# A helical minibinder against a Lachnoanaerobaculum helix-turn-helix protein

A phenylalanine on one of the target's helices marks this site, meeting two aromatic side chains of the starting binder. Elsewhere the target offers isoleucines and aspartates, so a partner must accommodate both hydrocarbon and charge. The target is a DNA-binding helix-turn-helix protein from Lachnoanaerobaculum, possibly a single domain of it, and the binder is a 63-residue minibinder with two helices.

Target sequence: MAIAICNTETITDINIVTRKFIKKYCLPAKNHSLHQYTEVVNRSISYIEMHYADKLSLSILASYLHVSKNYLSAVFKKQLGKTVTEFIHEIRMDKAIFLLNSTKLSIDDISAICGYSDSNYFCRIFKNRYKLSPGQYRNNLLQK

Starting binder: MTRAERIENYLEERVKLAFKQIQYYSENSKGGDEKHKEKLIEAKEAFEFYLGALLPYQPKLAN

A model of the two together, with the target as the first chain:
């Protein structure tokens, strides 16, 4: 990884080097961190993790997986104990926490990066989960 | 410049920064310097995060 990375200057080149390294040393060796769920649910999780910032919904996910919404909703809830929507928000909130900890981006920009078109809605979801607004959360970090 | 363009530029710069940090801490963690090893882990996490966040703005990265 480190040696190959040293000679790379563009995002595409960096991504290629990183993926080549992962393929060579990681993927063939057993890249199944996914094993406790059925294939449909594992593919759902992978899709959400990759596309969390895009427009996502049960309908979009079911269409991607070529299954009915009712089937996906039922199997997802059974195996994960939460709805597709709840899981999408959970992933997005984890990303928001990373950005709040690591950057000085505005709350509006963090909201957009996490896939929310309405930052007020983002703030309500965040506060419901963490009991603080994003701004209050960040202020607590800075004062420590 | 649009909001989307500003965010894309920011994420790109954070990917590049994390990449340079990986290079630096990989080269300077020889001899068991635990603080540099911790920084390397952080840099790798940042790299993966910002690269993933950049994907909606540069879909070719998924290829």
């Amino acid at each position: 990884m480190a040696i190959a990375i040293c000679n790379t200057e563009t995002i595409t080149d960096i991504n290629i080097v990183t993926r080549k390294f992962i393929k060579k040393y990681c993927l063939p060796a057993k890249n199944h961190s996914l094993h406790q769920y059925t294939e449909v649910v594992n593919r759902s999780i992978s899709y959400i993790e990759m596309h969390y910032a895009d427009k996502l919904s049960l309908s979009i996910l079911a269409s991607y997986l070529h299954v009915s919404k009712n089937y996906l909703s039922a199997v997802f809830k059974k195996q994960l104990g939460k709805t597709v929507t709840e899981f999408i928000h959970e992933i997005r909130m984890d990303k928001a926490i990373f950005l709040l900890n690591s950057t000085k981006l505005s709350i509006d920009d963090i909201s957009a990066i996490c896939g929310y078109s309405d930052s007020n809605y983002f703030c309500r979801i965040f506060k419901n989960r963490y009991k603080l607004s994003p701004g209050q959360y960040r202020n607590n970090l800075l004062q420590k | 410049m649009t909001r989307a363009e500003r965010i894309e530029n920011y994420l790109e710069e954070r990917v590049k920064l994390a990449f340079k940090q990986i290079q630096y801490y990989s080269e300077n963690s020889k001899g068991g310097d635990e603080k540099h090893k911790e920084k390397l882990i952080e840099a790798k996490e940042a790299f993966e995060f910002y690269l993933g966040a950049l994907l909606p703005y540069q879909p070719k990265l998924a290829n």

That phenylalanine is target F98, and its partners are F49 and Y50 on binder helix 2. On helix 1, binder R3 and R6 form salt bridges with target D109, while binder I7 rests against target D109 and I113.

All structures here, and all verdicts on whether a mutation strengthens, weakens or maintains binding, come from computation rather than experiment. Each trial alters the current lead, the best design so far, and is compared with it.

## Helix 1 beside target S102 and T103

Trial 1 makes R14Y, replacing a helix 1 arginine that only grazes target S102 and T103. The variant ranks far lower and is dropped. It cannot be placed reliably on the target. A rigid ring may fit poorly where a flexible, charged chain sat, though such light contacts do not explain so large a loss.

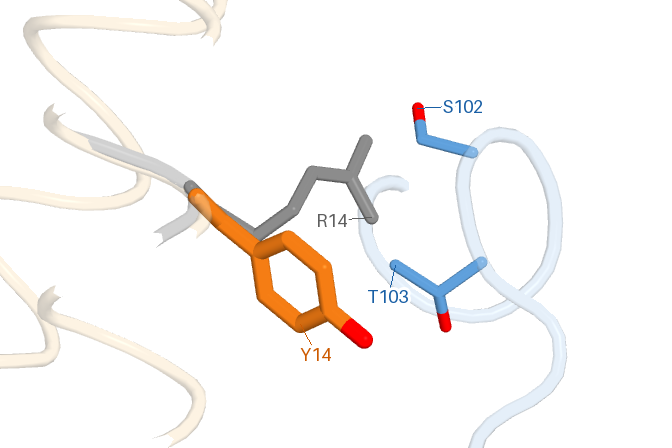
R14Y laid onto the earlier pose, with the old side chain gray, the new one orange, and target S102 and T103 blue. The close-ups each come from a single predicted structure, whose polar contacts are dashed; the discussion ignores those that don't recur across predictions.

## The two ends of the binder

In trial 2, P59H replaces a proline near the end of helix 2 that has no persistent target contact. The mutation is predicted to improve binding and enters the current lead. The histidine lies against target H51, and the pose shifts: binder Y50 reaches target T103, binder P56 meets target M50, and binder G52 gains a backbone hydrogen bond to target Y52. Both the added contact and relief from proline's backbone constraint may contribute.

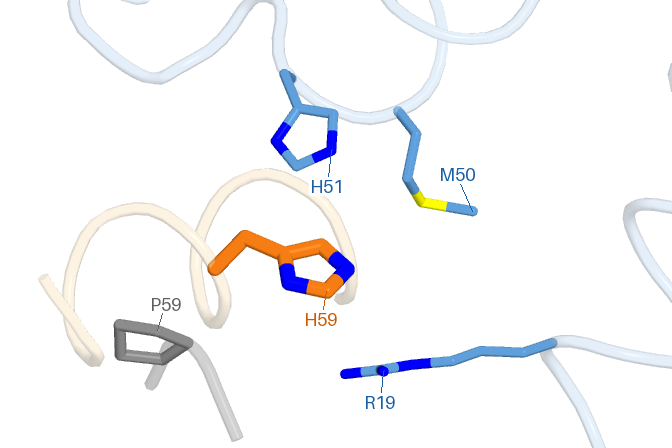
P59H with target R19, M50 and H51.

Trial 3 tests T2S in the opening loop, where threonine has no lasting partner on the target. The ranking is essentially unchanged, and T2 stays. Serine finds no partner either, so the missing methyl group probably matters little.

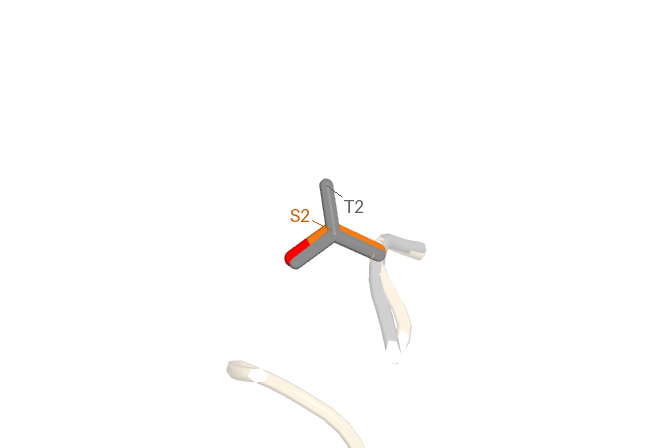
T2S, with the old binder laid onto the new pose and no target residue near enough to draw.

## Along helix 1

Trial 4 applies R14Y to the current lead, which now carries H59, again removing the arginine that brushes target S102 and T103. It is predicted to impair binding severely, and R14 remains. No dependable bound arrangement emerges. The same result in two backgrounds suggests that the cause lies in the substitution itself.

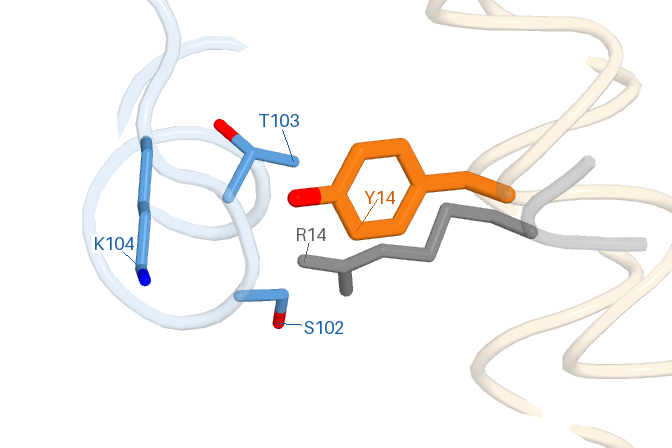
R14Y with target S102, T103 and K104.

Trial 5 pairs I7N with E12I. Binder I7 sits against target D109 and I113, and binder E12 against target I11. The pair ranks far lower and is discarded, with its placement on the target uncertain. Putting a polar amide against target I113 is a plausible cost, but E12I also removes a charge, and their effects cannot be separated.

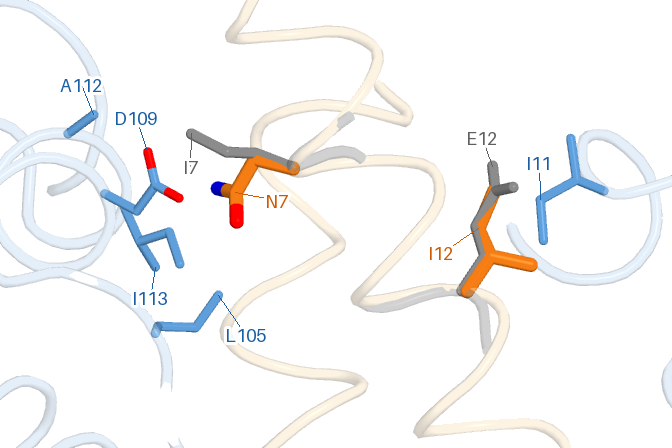
I7N and E12I laid onto the earlier pose, with target I11, L105, D109, A112 and I113.

K16H, in trial 6, changes a lysine that makes no consistent contact with the target. Predicted binding holds about level, and K16 is retained. Histidine also stays unengaged, which fits a position that contributes little in this pose.

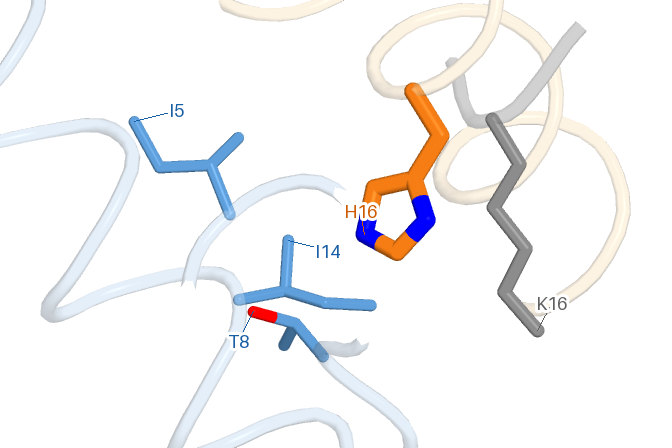
K16H with target I5, T8 and I14.

## Helix 2 against target T18

Trial 7 introduces L51S at a helix 2 leucine that leans on target T18. This is predicted to diminish binding and is not kept. Serine touches target T18 and I22, but the binder shifts. Its Y50 leaves target T103, its L55 leaves target M50, and its G52 loses the hydrogen bond to target Y52. A small polar residue probably cannot support the helix as leucine does.

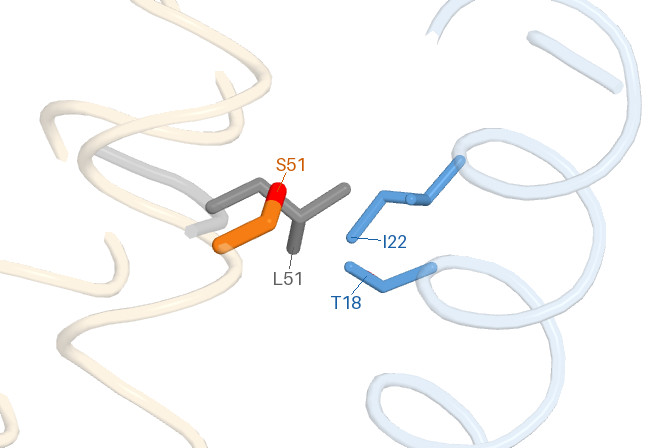
L51S with target T18 and I22.

Trial 8 replaces the same leucine beside target T18 through L51H. The design ranks far lower, so L51 stays. Histidine forms a hydrogen bond to target N15, yet the pose moves and the same contacts disappear as with serine. The two results suggest a need for a well-fitting nonpolar side chain, which a new hydrogen bond does not offset.

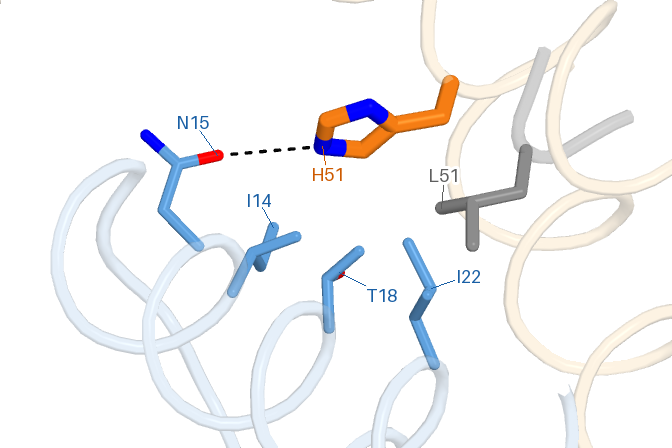
L51H with target I14, N15, T18 and I22.

## The far end of helix 2, near target D54 and I113

Trial 9 makes K60N. This binder lysine lies along target A53 and D54 and hydrogen-bonds to the backbone of target A112. The mutation is predicted to diminish binding greatly and is rejected. Asparagine holds no steady contact, and the pose changes. New interactions appear, including a salt bridge from binder E48 to target K30, while binder G52 and P56 lose contacts around target M50 and Y52. Asparagine is probably too short to span the surfaces that lysine connects.

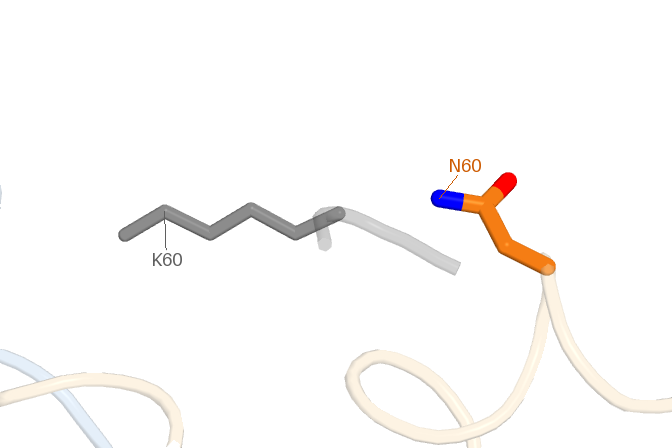
K60N, with the old binder laid onto the new pose and no target residue close enough to show.

Trial 10 combines Y57E and N63D. Binder Y57 rests on target I113, and binder N63, in the terminal loop, hydrogen-bonds to target D54. The variant ranks far below the current lead and is set aside. It has no trustworthy pose. Loss of the ring or added negative charge near target D54 could be responsible, but neither mutation is tested alone.

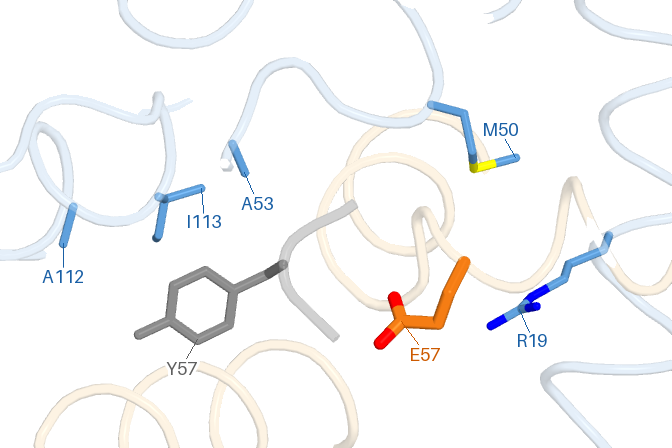
Y57E laid onto the earlier pose, with target R19, M50, A53, A112 and I113.

In trial 11, L51F and Y57L alter the binder residues that touch target T18 and I113, respectively. Together they are predicted to impair binding sharply, and neither is adopted. The binder again lacks a reliable placement. Both new side chains are hydrophobic, so shape or tyrosine's hydroxyl may matter, although the loss cannot be assigned to one position.

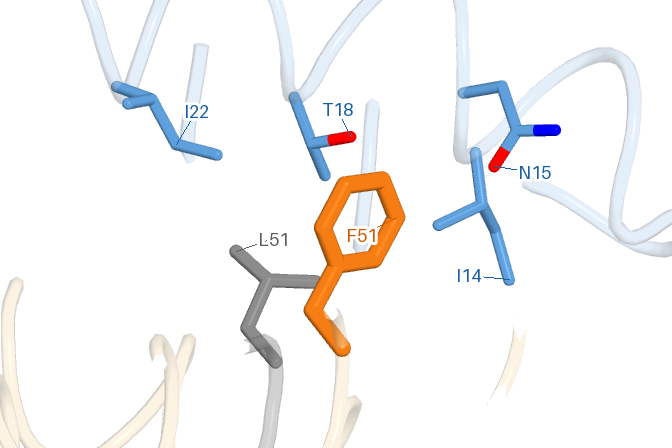
L51F with target I14, N15, T18 and I22.

## Target F98 and the aspartate pair

Trial 12 brings R3K together with Y50F. Binder R3 forms a salt bridge with target D109 and touches target D108, hydrogen-bonding to its backbone. Binder Y50 contacts target F98 and T103. The combination is predicted to boost binding, and both mutations join H59 in the current lead.

The new lysine forms a salt bridge with target D108, the phenylalanine keeps the tyrosine's partners, and binder K16 now reaches target I14. Shedding a hydroxyl may suit the nonpolar surface at target F98, but the gain could equally come from the lysine or from both changes.

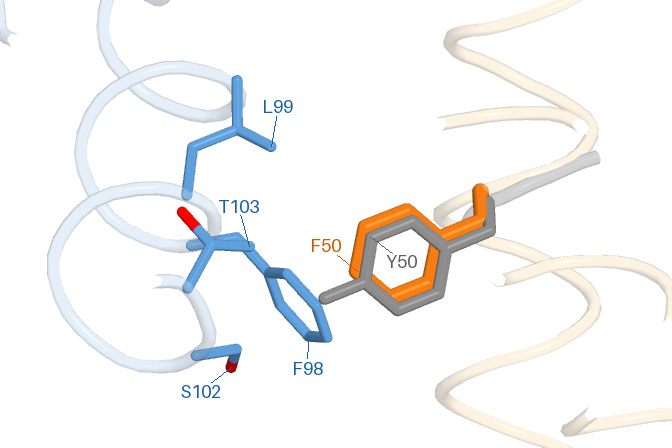
Y50F with target F98, L99, S102 and T103.

## Helix 2 beside target C26 and Y52

Trial 13 tests E48M, at a binder glutamate that skims target C26. It ranks lower, and E48 is kept. Methionine settles against target F21 and C26, but binder L55 and P56 both part from target M50, and the hydrogen bond from binder G52 to target Y52 is lost. The local gain seems to cost more farther along the helix.

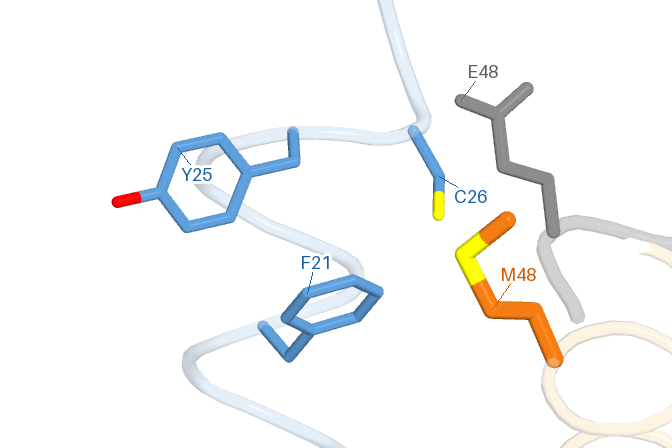
E48M with target F21, Y25 and C26.

Trial 14 makes P56A, replacing a helix 2 proline in contact with target M50 and Y52. The variant ranks higher and becomes the current lead. Alanine keeps only target Y52, while binder H59 gains a contact with target D54 and binder K60 a backbone hydrogen bond to it. The binder also gives up its K3 salt bridge, its G52 hydrogen bond and its L55 contact with target M50. Alanine suits a helix much better than proline and may let this end sit more favorably against target D54.

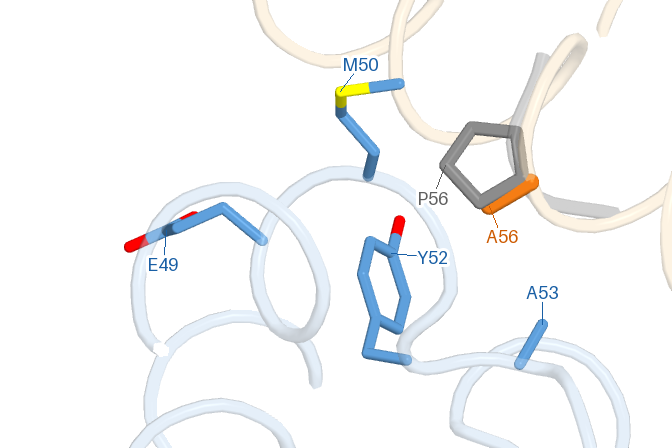
P56A with target E49, M50, Y52 and A53.

## The target surface from F98 to L105

Trial 15 joins Y10L in helix 1 to A46I in helix 2. Binder Y10 covers target T103 and L105, whereas binder A46 only just reaches target F98. The pair is predicted to diminish binding greatly and is dropped. Leucine merely brushes target L105, isoleucine adds no firmer contact with target F98, and binder K60 loses its packing against target D54. Removing the broad ring is a likely cost, though the bulkier residue at binder position 46 may share the blame.

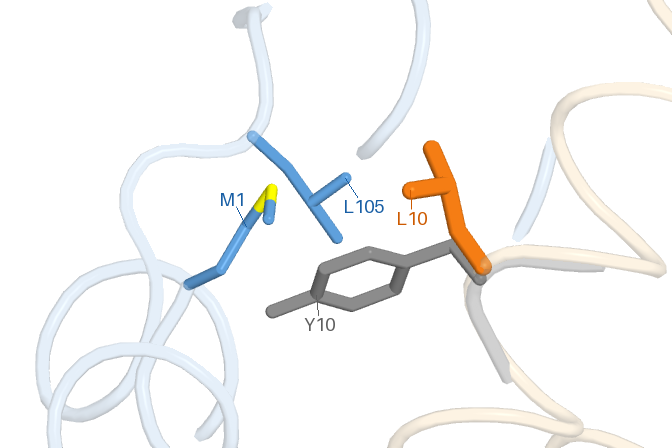
Y10L, with the old binder laid onto the new pose, beside target M1 and L105.

## The rim of the interface

Trial 16 introduces K20R at a helix 1 lysine that touches target C6. The two designs rank about equally, so K20 stays. Arginine makes no lasting contact, while binder K3 regains its salt bridge with target D108. These changes may be minor or may cancel.

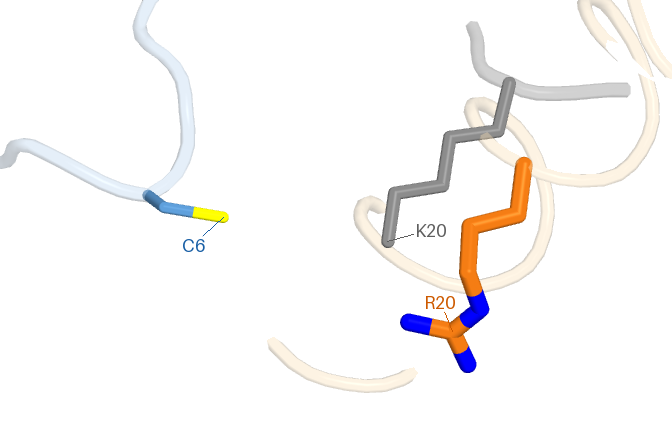
K20R with target C6.

In trial 17, E45I replaces a helix 2 glutamate at the fringe of target F98. Predicted binding is about the same, and the current lead stands. Isoleucine makes fuller contact with that ring, and the salt bridge from binder K3 to target D108 returns. The contacts do not explain why no benefit follows.

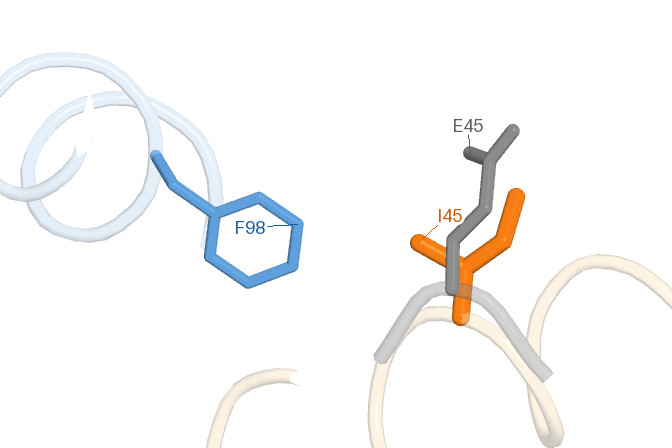
E45I with target F98.

Trial 18 makes E12A, shortening a helix 1 glutamate that now only grazes target T10 and I11. The ranking holds steady, and the mutation is not carried forward. Alanine lightly touches target I11 and I14, and binder K3 again pairs with target D108. The glutamate appears dispensable, which casts suspicion on I7N in trial 5, although the background and the replacement at position 12 differ there.

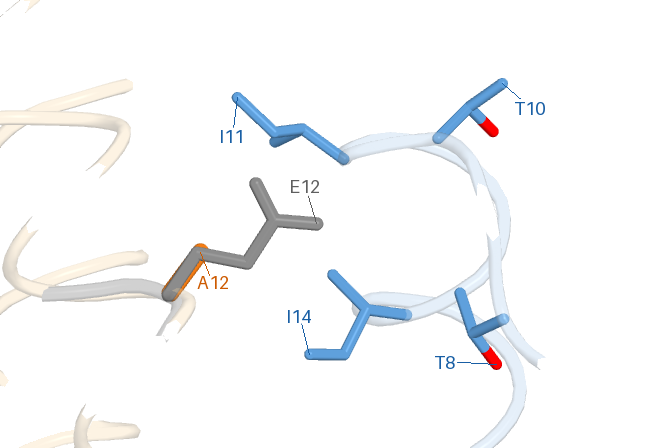
E12A with target T8, T10, I11 and I14.

Trial 19 tests Q58I, at a helix 2 glutamine in glancing contact with target I11. It is predicted to leave binding much as it is, and Q58 remains. Isoleucine has no steady partner, suggesting a peripheral position. The salt bridge between binder K3 and target D108 reappears, once more without evident benefit.

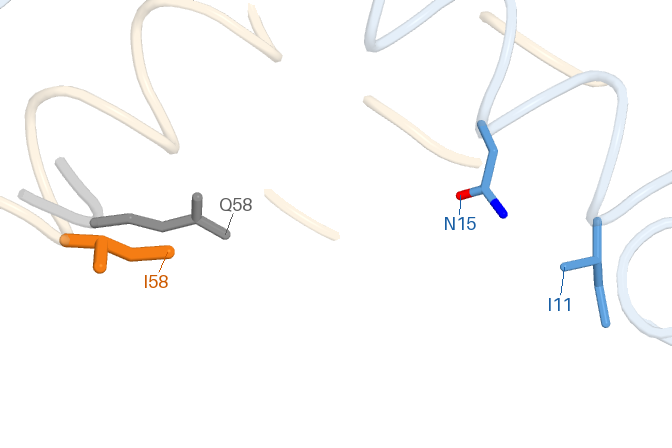
Q58I with target I11 and N15.

## The interface as a whole

The best design is the one from trial 14, carrying R3K, Y50F, P56A and P59H. It ranks far higher than the starting binder, and its interface is predicted with confidence.

Final binder: MTKAERIENYLEERVKLAFKQIQYYSENSKGGDEKHKEKLIEAKEAFEFFLGALLAYQHKLAN

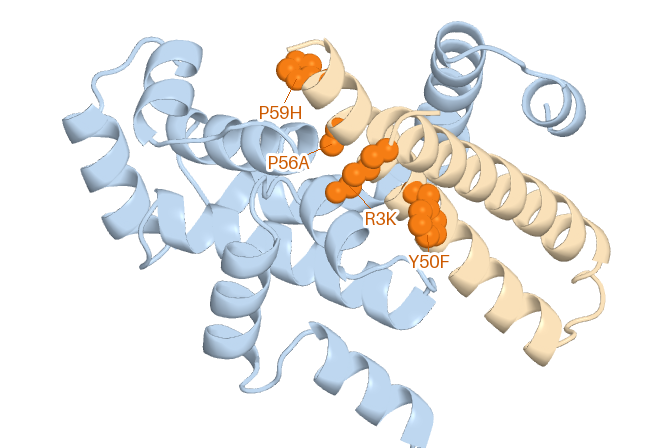
The final complex, with the target pale blue, the binder pale orange and the side chains that differ from the start as orange spheres.

The predictions favor a hydrophobic face built from both binder helices. On helix 2, aromatic F49 and F50 meet target F98, F47 lies against target T18 and F21, and Y57 covers target I113. Binder L51 supplies an aliphatic side chain for target T18 and I22, where serine and histidine both fare worse. On helix 1, binder I7 and L11 meet target I113, and the ring of binder Y10 spans target T103 and L105. The case for keeping binder I7, Y10 and Y57 rests on paired mutations, and that for L11, F47 and F49 on modelled contacts alone.

Around this face, the predictions favor polar side chains with enough reach. Binder R6 pairs with target D109, binder R14 hydrogen-bonds to the backbone of target S102, binder H59 engages target H51 and D54, and binder K60 links target D54 to the backbone of A112. Binder positions 12, 16, 20, 45 and 58 each tolerate a single substitution without a predicted gain.

The predictions disfavor proline at binder positions 56 and 59, tyrosine at 14, the short asparagine at 60, and mutations that win a local contact while pulling helix 2 away from its other partners with no better seating in return.